# Design review: a helical minibinder for a Flavobacterium CZB domain-containing protein

The starting design was an 81-residue minibinder that laid three helices against a largely helical surface of a CZB domain-containing protein from Flavobacterium sp.

Target sequence: MMSKEMNLESIKLSHDNWFAKIEYYLDGHLVPRQDIVVSHSECELGKRFYDEGKEIYGNIRAVKFLEIKHEKLHKIAQYIWDAYNNGDFELAKILYSDMLAVSKRIISIFNEAQEFINDKSEKSNVINF

Starting binder sequence: PPSPEERERRLRELREYVIESAREAVEEAEEILGREFPGVSAYLSELIDRVRNEPLDEDEVEDARLAVAAALIIAAIRAAQ

Backbone model:
């Protein structure tokens, strides 16, 4: 059964919210908590992508690869938390930059795929009117 | 560091893996979701052609690997609409 609320824009917004929260922690705007940095947005996002994809498609190789990428983001978030609590704020900022680069690449790939697919559907609809 | 020959073999194997993954994705999505997705199928065909015919480096082939997953998720979103 497919998720009624699975939505690419909602997924991208969850990514943006998670990174904004981490950036607030690194800039000292909020006091970091382990459950907020490590488990909140990244775990929820990973579960939405993985659980929805796995429920629909099973364990095909593309879904497994996406799961691995989401686990990598979660691991980097744990390293940021560890670095911050050890007082190594320079390392925490470097790790955040790495995490941001991975996330931007993933989001860019989704945007390019969506744009191509929408363009093919739009041209088909125009022809059929 | 790996030899040039070993790097070339790894890249060829990765390309073949991504092409097979994309073919699998089209077939599985249409069978599981019970409908055709012409835009998604066209995207994956274009991706296969690019991976097969262009001199992509390892990072670009890995991006194509992620693009297969993106196409599957987009197909699922459209099937829910």
């Amino acid at each position: 059964m497919m998720s009624k609320e699975m939505n690419l824009e909602s997924i991208k917004l969850s990514h943006d919210n998670w990174f904004a929260k981490i950036e607030y922690y690194l800039d000292g705007h909020l006091v970091p908590r382990q459950d907020i940095v490590v488990s909140h947005s990244e775990c929820e996002l990973g579960k939405r992508f993985y659980d929805e994809g796995k429920e629909i498609y099973g364990n095909i190789r593309a879904v497994k690869f996406l799961e691995i990428k989401h686990e990598k983001l979660h691991k980097i978030a744990q390293y940021i938390w560890d670095a911050y609590n050890n007082g190594d704020f320079e390392l925490a900022k470097i790790l955040y930059s790495d995490m941001l680069a991975v996330s931007k690449r993933i989001i860019s790939i989704f945007n390019e795929a969506q744009e191509f697919i929408n363009d093919k559907s739009e041209k088909s609809n125009v022809i059929n009117f | 560091p790996p030899s040039p020959e070993e790097r070339e073999r790894r890249l060829r194997e990765l390309r073949e893996y991504v092409i097979e993954s994309a073919r699998e994705a089209v077939e599985e999505a249409e069978e599981i979701l019970g409908r055709e997705f012409p835009g998604v199928s066209a995207y994956l065909s274009e991706l296969i052609d690019r991976v097969r015919n262009e001199p992509l480096d390892e990072d670009e082939v890995e991006d194509a690997r992620l693009a297969v997953a993106a196409a599957l998720i987009i197909a699922a979103i459209r099937a829910a609409q």

The binder's third helix ran through the middle of the site, across the target's Phe49, Ala62, Phe65, Leu66, Ile109 and Phe110. Helix 1 flanked it near target Tyr57, Ile60 and Arg61, while helix 2 covered target Ala113, Phe116 and Ile117. All structures and binding effects here were computed, and experiments might show something different.

## 1. A69Q

Binder Ala69, in the middle of helix 3, rested against target Ala62 and Leu66. Carrying A69Q, the modelled complex appeared far less stable than the starting one. The mutant could not be placed reliably on the target, so its contacts were unknown. A long polar side chain probably could not fit a hydrophobic space suited to a methyl group.

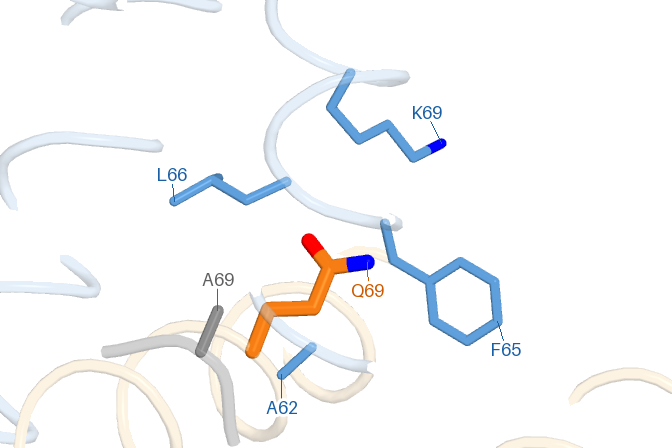
The A69Q swap, with the old side chain in gray, the new one in orange, and target Ala62, Phe65, Leu66 and Lys69 in blue. The close-ups each come from a single predicted structure, whose polar contacts are dashed; the discussion ignores those that don't recur across predictions.

## 2. A79V

Binder Ala79, near the end of helix 3, had no lasting contact with the target. Predicted affinity after A79V was reduced. Valine found no partner either, and although binder Leu66 gained a contact with target Leu66, the contacts did not explain the loss. Valine's weaker preference for helices may have contributed.

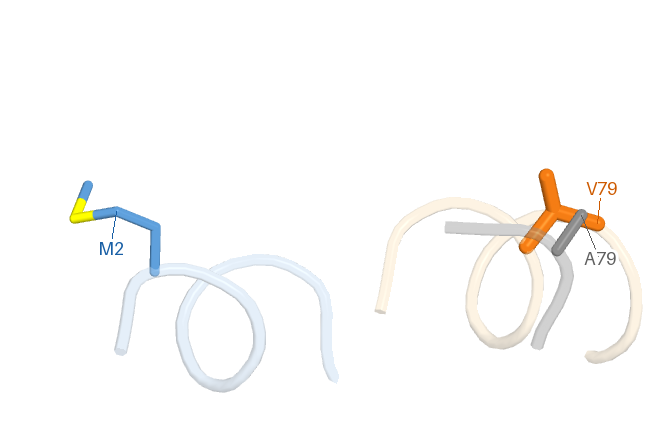
The A79V swap, shown with target Met2.

## 3. L66E

Binder Leu66 lay among target Phe65, Lys69 and Ile109. The computed effect of L66E on binding was strongly unfavorable, and no dependable binding arrangement emerged. Despite the nearby lysine, this spot probably called for nonpolar packing, and a partly buried carboxylate would pay heavily for shedding its water.

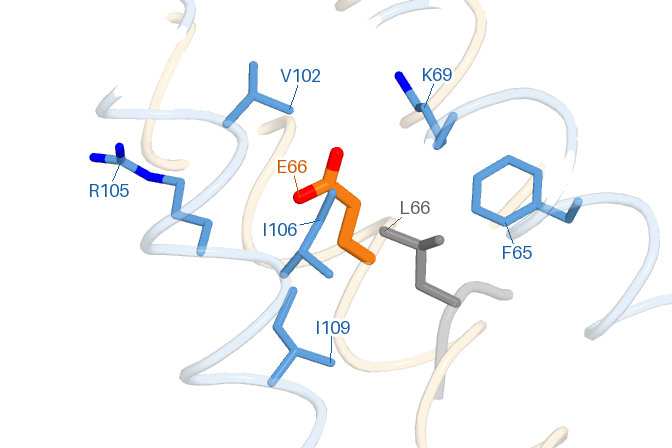
The L66E swap among target Phe65, Lys69, Val102, Arg105, Ile106 and Ile109.

## 4. R65L

Binder Arg65, on helix 3, leaned on the target's Phe65. The R65L mutant was expected to bind more avidly than the starting design, and it became the parent sequence.

Leucine kept the contact with that ring and added target Ala62. Binder Glu62 now met target Phe65 and formed a salt bridge with target Lys69, which binder Leu66 no longer touched, and binder Glu24 reached target Ile60. Leucine likely covered this nonpolar patch better, and removing a positive charge near the target's lysine may also have helped.

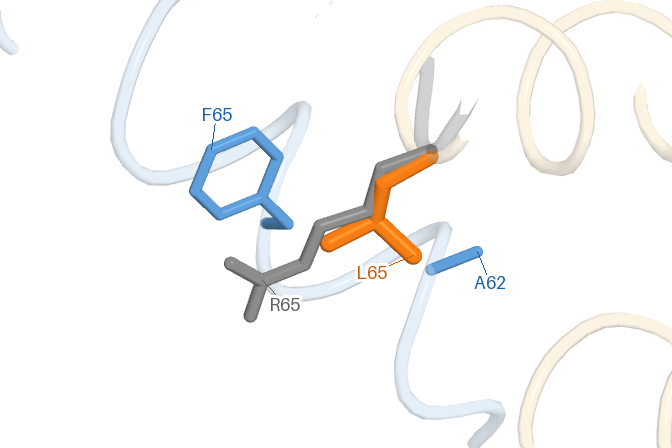
The R65L swap beside target Ala62 and Phe65.

## 5. D59G, I73L and R78L

Along binder helix 3, Asp59 made a backbone hydrogen bond with target Arg105, Ile73 sat against target Phe49 and Phe110, and Arg78 hydrogen-bonded to target Asn118 and Ser121. On this prediction, D59G, I73L and R78L together made binding weaker.

Leu73 kept both aromatic partners, but Gly59 lost contact and Leu78 only grazed target Ile117. Lost hydrogen bonds at both ends of the helix, or glycine's flexibility, could have accounted for the decline, though no swap was tested alone.

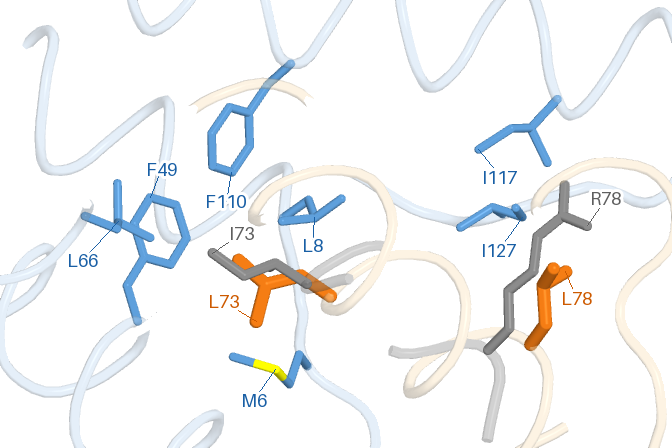
The I73L and R78L swaps, with target residues including Phe49, Leu66, Phe110 and Ile117.

## 6. E20R

Binder Glu20, on helix 1, only brushed target Arg61. With E20R, the binder's predicted affinity fell. The new arginine brought its positive charge close to that of Arg61, and binder Ala76 lost its contact with target Tyr57. Repulsion was the likely cause, since charges can act on each other without tight packing.

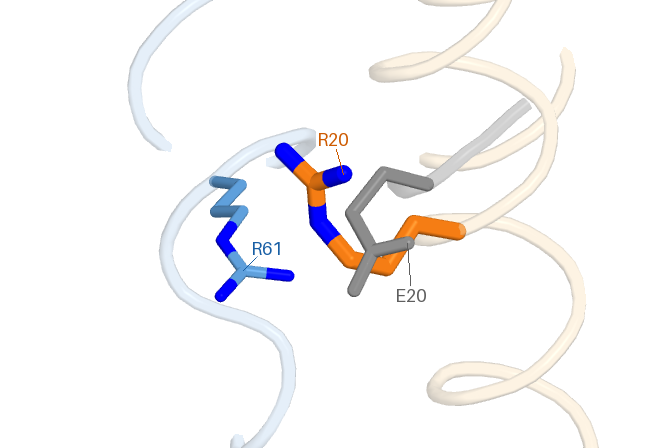
The E20R swap near target Arg61.

## 7. E24R, V40I and D63E

Binder Glu24 touched target Ile60 and formed a salt bridge with Arg61, binder Val40 met target Ile117, and binder Asp63 paired with target Arg105 while resting on Ile109. Carrying E24R, V40I and D63E, the modelled complex appeared less stable than that of the parent sequence.

The conservative replacements, Ile40 and Glu63, kept their partners, whereas Arg24 lost both of its own. Binder Arg78 also gave up its hydrogen bond to target Ser121. The broken salt bridge was one possible cause, but the extra bulk at the other two positions could also have mattered.

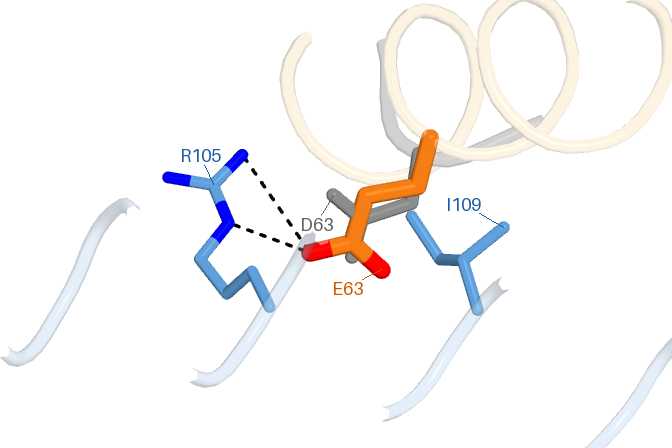
The D63E swap beside target Arg105 and Ile109.

## 8. L65A

Binder Leu65 covered target Ala62 and Phe65. Computed affinity after L65A was sharply reduced. Alanine still reached the phenylalanine but not Ala62, and new contacts from binder Tyr17 and Ser21 did not compensate. Read alongside R65L, this suggested that removing arginine's charge was not enough: the position also needed a nonpolar side chain large enough to span the patch.

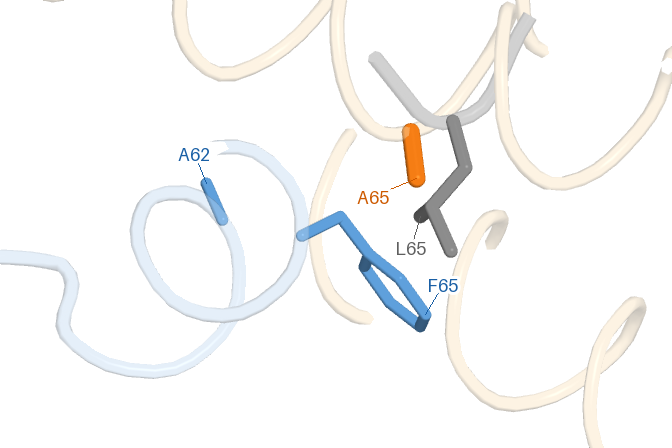
The L65A swap beside target Ala62 and Phe65.

## 9. R23Y, P38A and I77M

On the binder, Arg23 in helix 1 had no regular target partner, Pro38 in helix 2 skimmed target Ser124, and Ile77 in helix 3 touched target Met6 and Leu8. The predicted effect of R23Y, P38A and I77M was favorable, and all three joined R65L in the parent sequence.

Met77 lay against target Asn7, Leu8 and Phe49, while Tyr23 and Ala38 made no consistent contact. Flexible methionine may have reached the aromatic ring more easily than branched isoleucine. The other swaps could equally have helped the binder's own fold, so the gain belonged to the set.

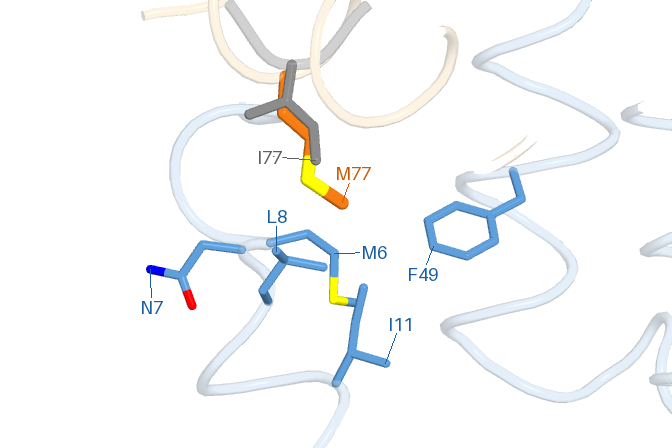
The I77M swap among target Met6, Asn7, Leu8, Ile11 and Phe49.

## 10. E24R, Y43F and A70D

Binder Glu24 paired with target Arg61, binder Tyr43 spread over target Ala113, Phe116 and Ile117, and binder Ala70 faced target Phe110. The mutant with E24R, Y43F and A70D was expected to bind far less avidly than the parent sequence.

Phe43 retained all of tyrosine's partners, and Arg24 lost the salt bridge. Asp70 stayed against target Phe110 and hydrogen-bonded to its backbone. Burying a charge there plausibly cost more than the bond returned, although its share of the loss was not isolated.

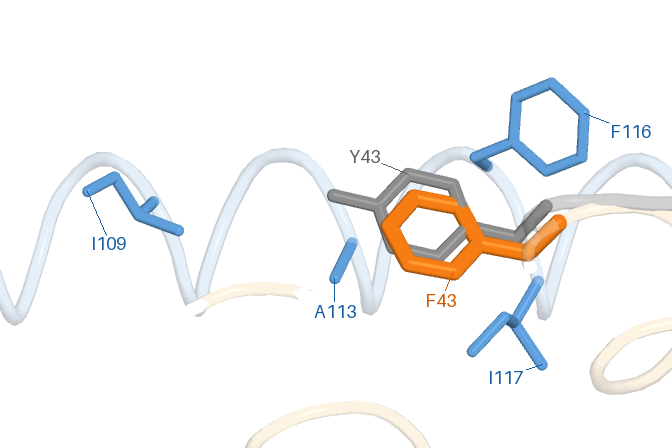
The Y43F swap with target Ile109, Ala113, Phe116 and Ile117.

## 11. E24R, Y43L and A69G

This mutant again altered binder Glu24, the partner of target Arg61, and binder Tyr43, on the patch around target Phe116. It also changed binder Ala69, which nestled against target Ala62, Val63 and Leu66. On this prediction, E24R, Y43L and A69G made binding much weaker.

Arg24 merely brushed target Asn59, Leu43 kept the same neighbors, and Gly69 scarcely reached alanine's three partners. Glycine probably left a gap and loosened the central helix, though losing the aromatic ring at position 43 may have added to the cost.

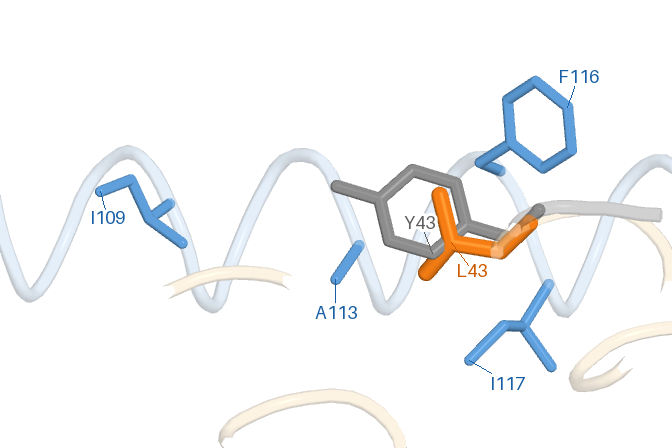
The Y43L swap with target Ile109, Ala113, Phe116 and Ile117.

## 12. E62K, L65F and A67I

On helix 3, binder Glu62 touched target Phe65 and paired with Lys69, binder Leu65 covered target Ala62 and Phe65, and binder Ala67 grazed target Ile109. With E62K, L65F and A67I, predicted affinity fell steeply.

Lys62 lost the salt bridge. The binder's new phenylalanine added target Arg61 and its Ile67 settled on target Ile109, but binder Tyr43 and Ile73 parted from target Ile117 and Phe49, respectively. Extra bulk may have disturbed the fit further along the interface, compounding the charge reversal.

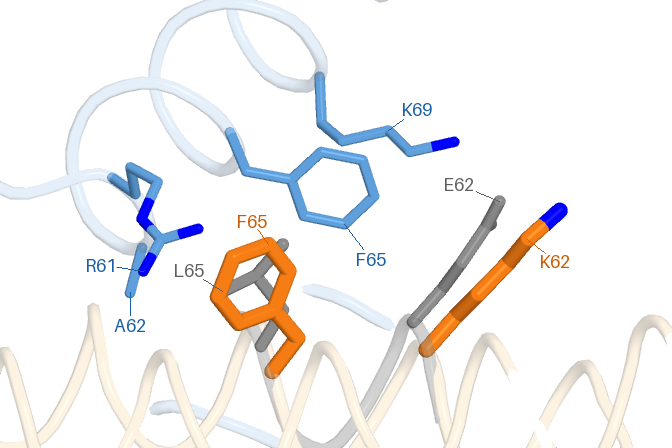
The L65F and E62K swaps near target Arg61, Ala62, Phe65 and Lys69.

## 13. V40Q, Y43R and A71K

Binder Val40 and Tyr43 both rested on target Ile117, the tyrosine also covering Ala113 and Phe116, while binder Ala71 lay just within reach of Ile117. Carrying V40Q, Y43R and A71K, the modelled complex appeared far less stable than that of the parent sequence.

The binder shifted on the target. All three new side chains met target Phe116, with Lys71 also touching target Ala113, and none held Ile117. Long polar side chains were probably a poor match for this hydrophobic stretch.

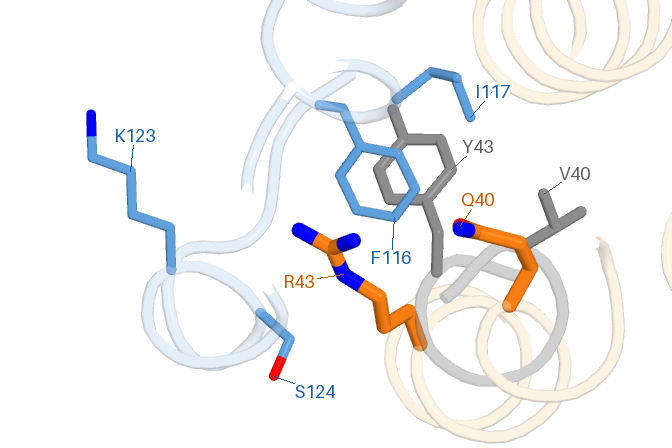
The Y43R and V40Q swaps near target Phe116, Ile117, Lys123 and Ser124, with the old binder overlaid on the mutant's pose.

## 14. Y17E, E24R and R78Q

Binder Tyr17 leaned on target Arg61, with which binder Glu24 formed a salt bridge. Binder Arg78 touched target Ile117 and hydrogen-bonded to Asn118 and Ser121. Predicted affinity after Y17E, E24R and R78Q was essentially unchanged, and the parent sequence was kept.

Glu17 stayed against target Arg61, Arg24 lay on target Ile60, and Gln78 made only glancing contacts. Binder Ser21 gained a hydrogen bond to the backbone of target Ala62. The lost polar links therefore seemed dispensable or replaceable, which cautioned against blaming E24R alone for earlier losses.

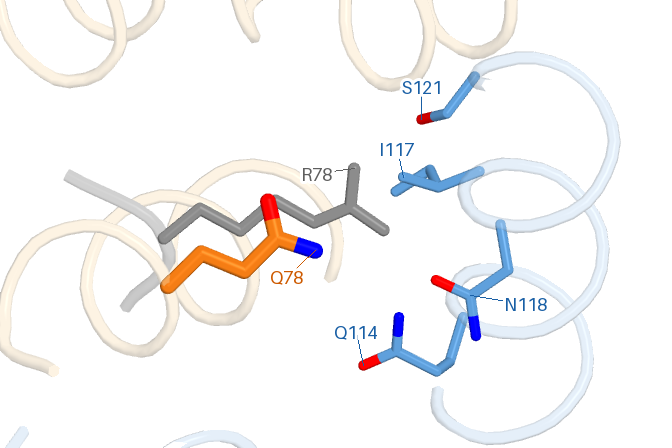
The R78Q swap with target Gln114, Ile117, Asn118 and Ser121.

## 15. L66D

In the parent sequence, binder Leu66 sat against the target's Phe65, Leu66 and Ile109. The computed effect of L66D was strongly unfavorable, and the mutant had no trustworthy placement on the target. Both acidic replacements had now behaved alike as single swaps, supporting the inference that this position needed hydrophobic packing.

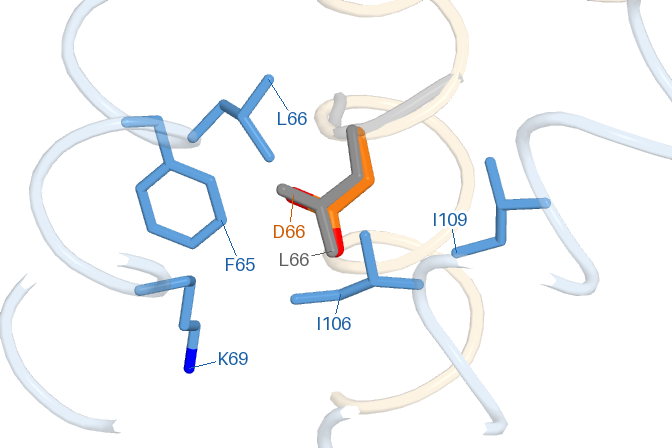
The L66D swap, overlaid on the parent's pose, with target Phe65, Leu66, Lys69, Ile106 and Ile109.

## 16. E28S, L33G and M77I

On helix 1, binder Glu28 lay against target Tyr57 and Ile60, while binder Leu33 had no persistent contact. Binder Met77 touched target Asn7, Leu8 and Phe49. The mutant with E28S, L33G and M77I was expected to bind about as well as the parent sequence, and was not carried forward.

Ser28 hydrogen-bonded to the backbone of target Tyr57, Ile77 returned to target Met6 and Leu8, and binder Glu36 replaced Arg78 as the partner of target Ser121. Either methionine offered little over isoleucine, or the accompanying changes offset its removal.

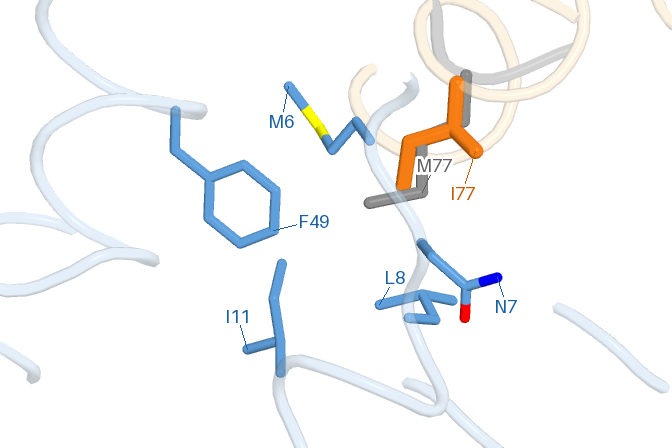
The M77I swap among target Met6, Asn7, Leu8, Ile11 and Phe49.

## 17. E28D, A42S and A71K

Binder Glu28 touched target Tyr57 and Ile60, binder Ala42 skimmed target Phe116 and Lys120, and binder Ala71 grazed target Ile117. On this prediction, E28D, A42S and A71K made binding much weaker.

Asp28 hardly reached target Ile60, and Ser42 lost contact. Lys71 pressed on target Ala113 and Phe116, while binder Val40 and Tyr43 both lost target Ile117 and the tyrosine also lost Ala113. Lysine may have crowded helix 2 off its patch, consistent with the other A71K mutant, though neither isolated the swap.

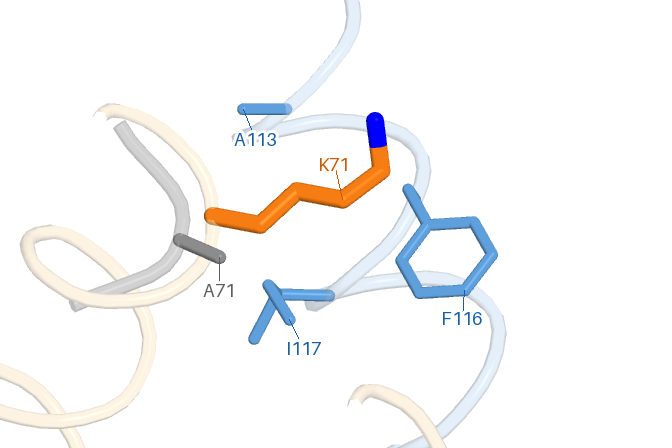
The A71K swap beside target Ala113, Phe116 and Ile117.

## The resulting design and the target's preferences

The best design was mutant 9, which carried R23Y, P38A, R65L and I77M and was predicted to bind far better than the start, with a confidently modelled interface.

Final binder sequence: PPSPEERERRLRELREYVIESAYEAVEEAEEILGREFAGVSAYLSELIDRVRNEPLDEDEVEDALLAVAAALIIAAMRAAQ

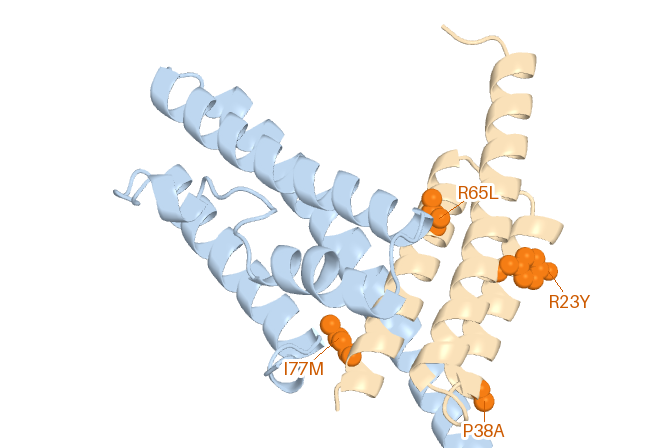
The whole final complex, with the target in pale blue, the binder in pale orange and side chains that differ from the start as orange spheres.

The predictions favored a closely fitted, nonpolar face on binder helix 3. Single swaps gave the firmest evidence: leucine at 65 over target Ala62 and Phe65, leucine at 66 between target Phe65 and Ile109, and a small alanine at 69. Combined swaps suggested keeping alanine at binder positions 70 and 71, and hydrophobic side chains at 40 and 43 over target Ile117. Binder Ile73 and Ile74 extended the nonpolar face, and either methionine or isoleucine appeared workable at 77.

Around the rim, the predictions leaned toward acidic binder residues facing target Arg61, Lys69 and Arg105, as at positions 20, 62 and 63, although the polar links from 24 and 78 looked replaceable. They disfavored acids at 66, glutamine at 69, alanine at 65, arginine at 20 and valine at 79. Less directly, they argued against glycine at 69, charge at 70 or 71, and extra bulk where the helices already fitted closely.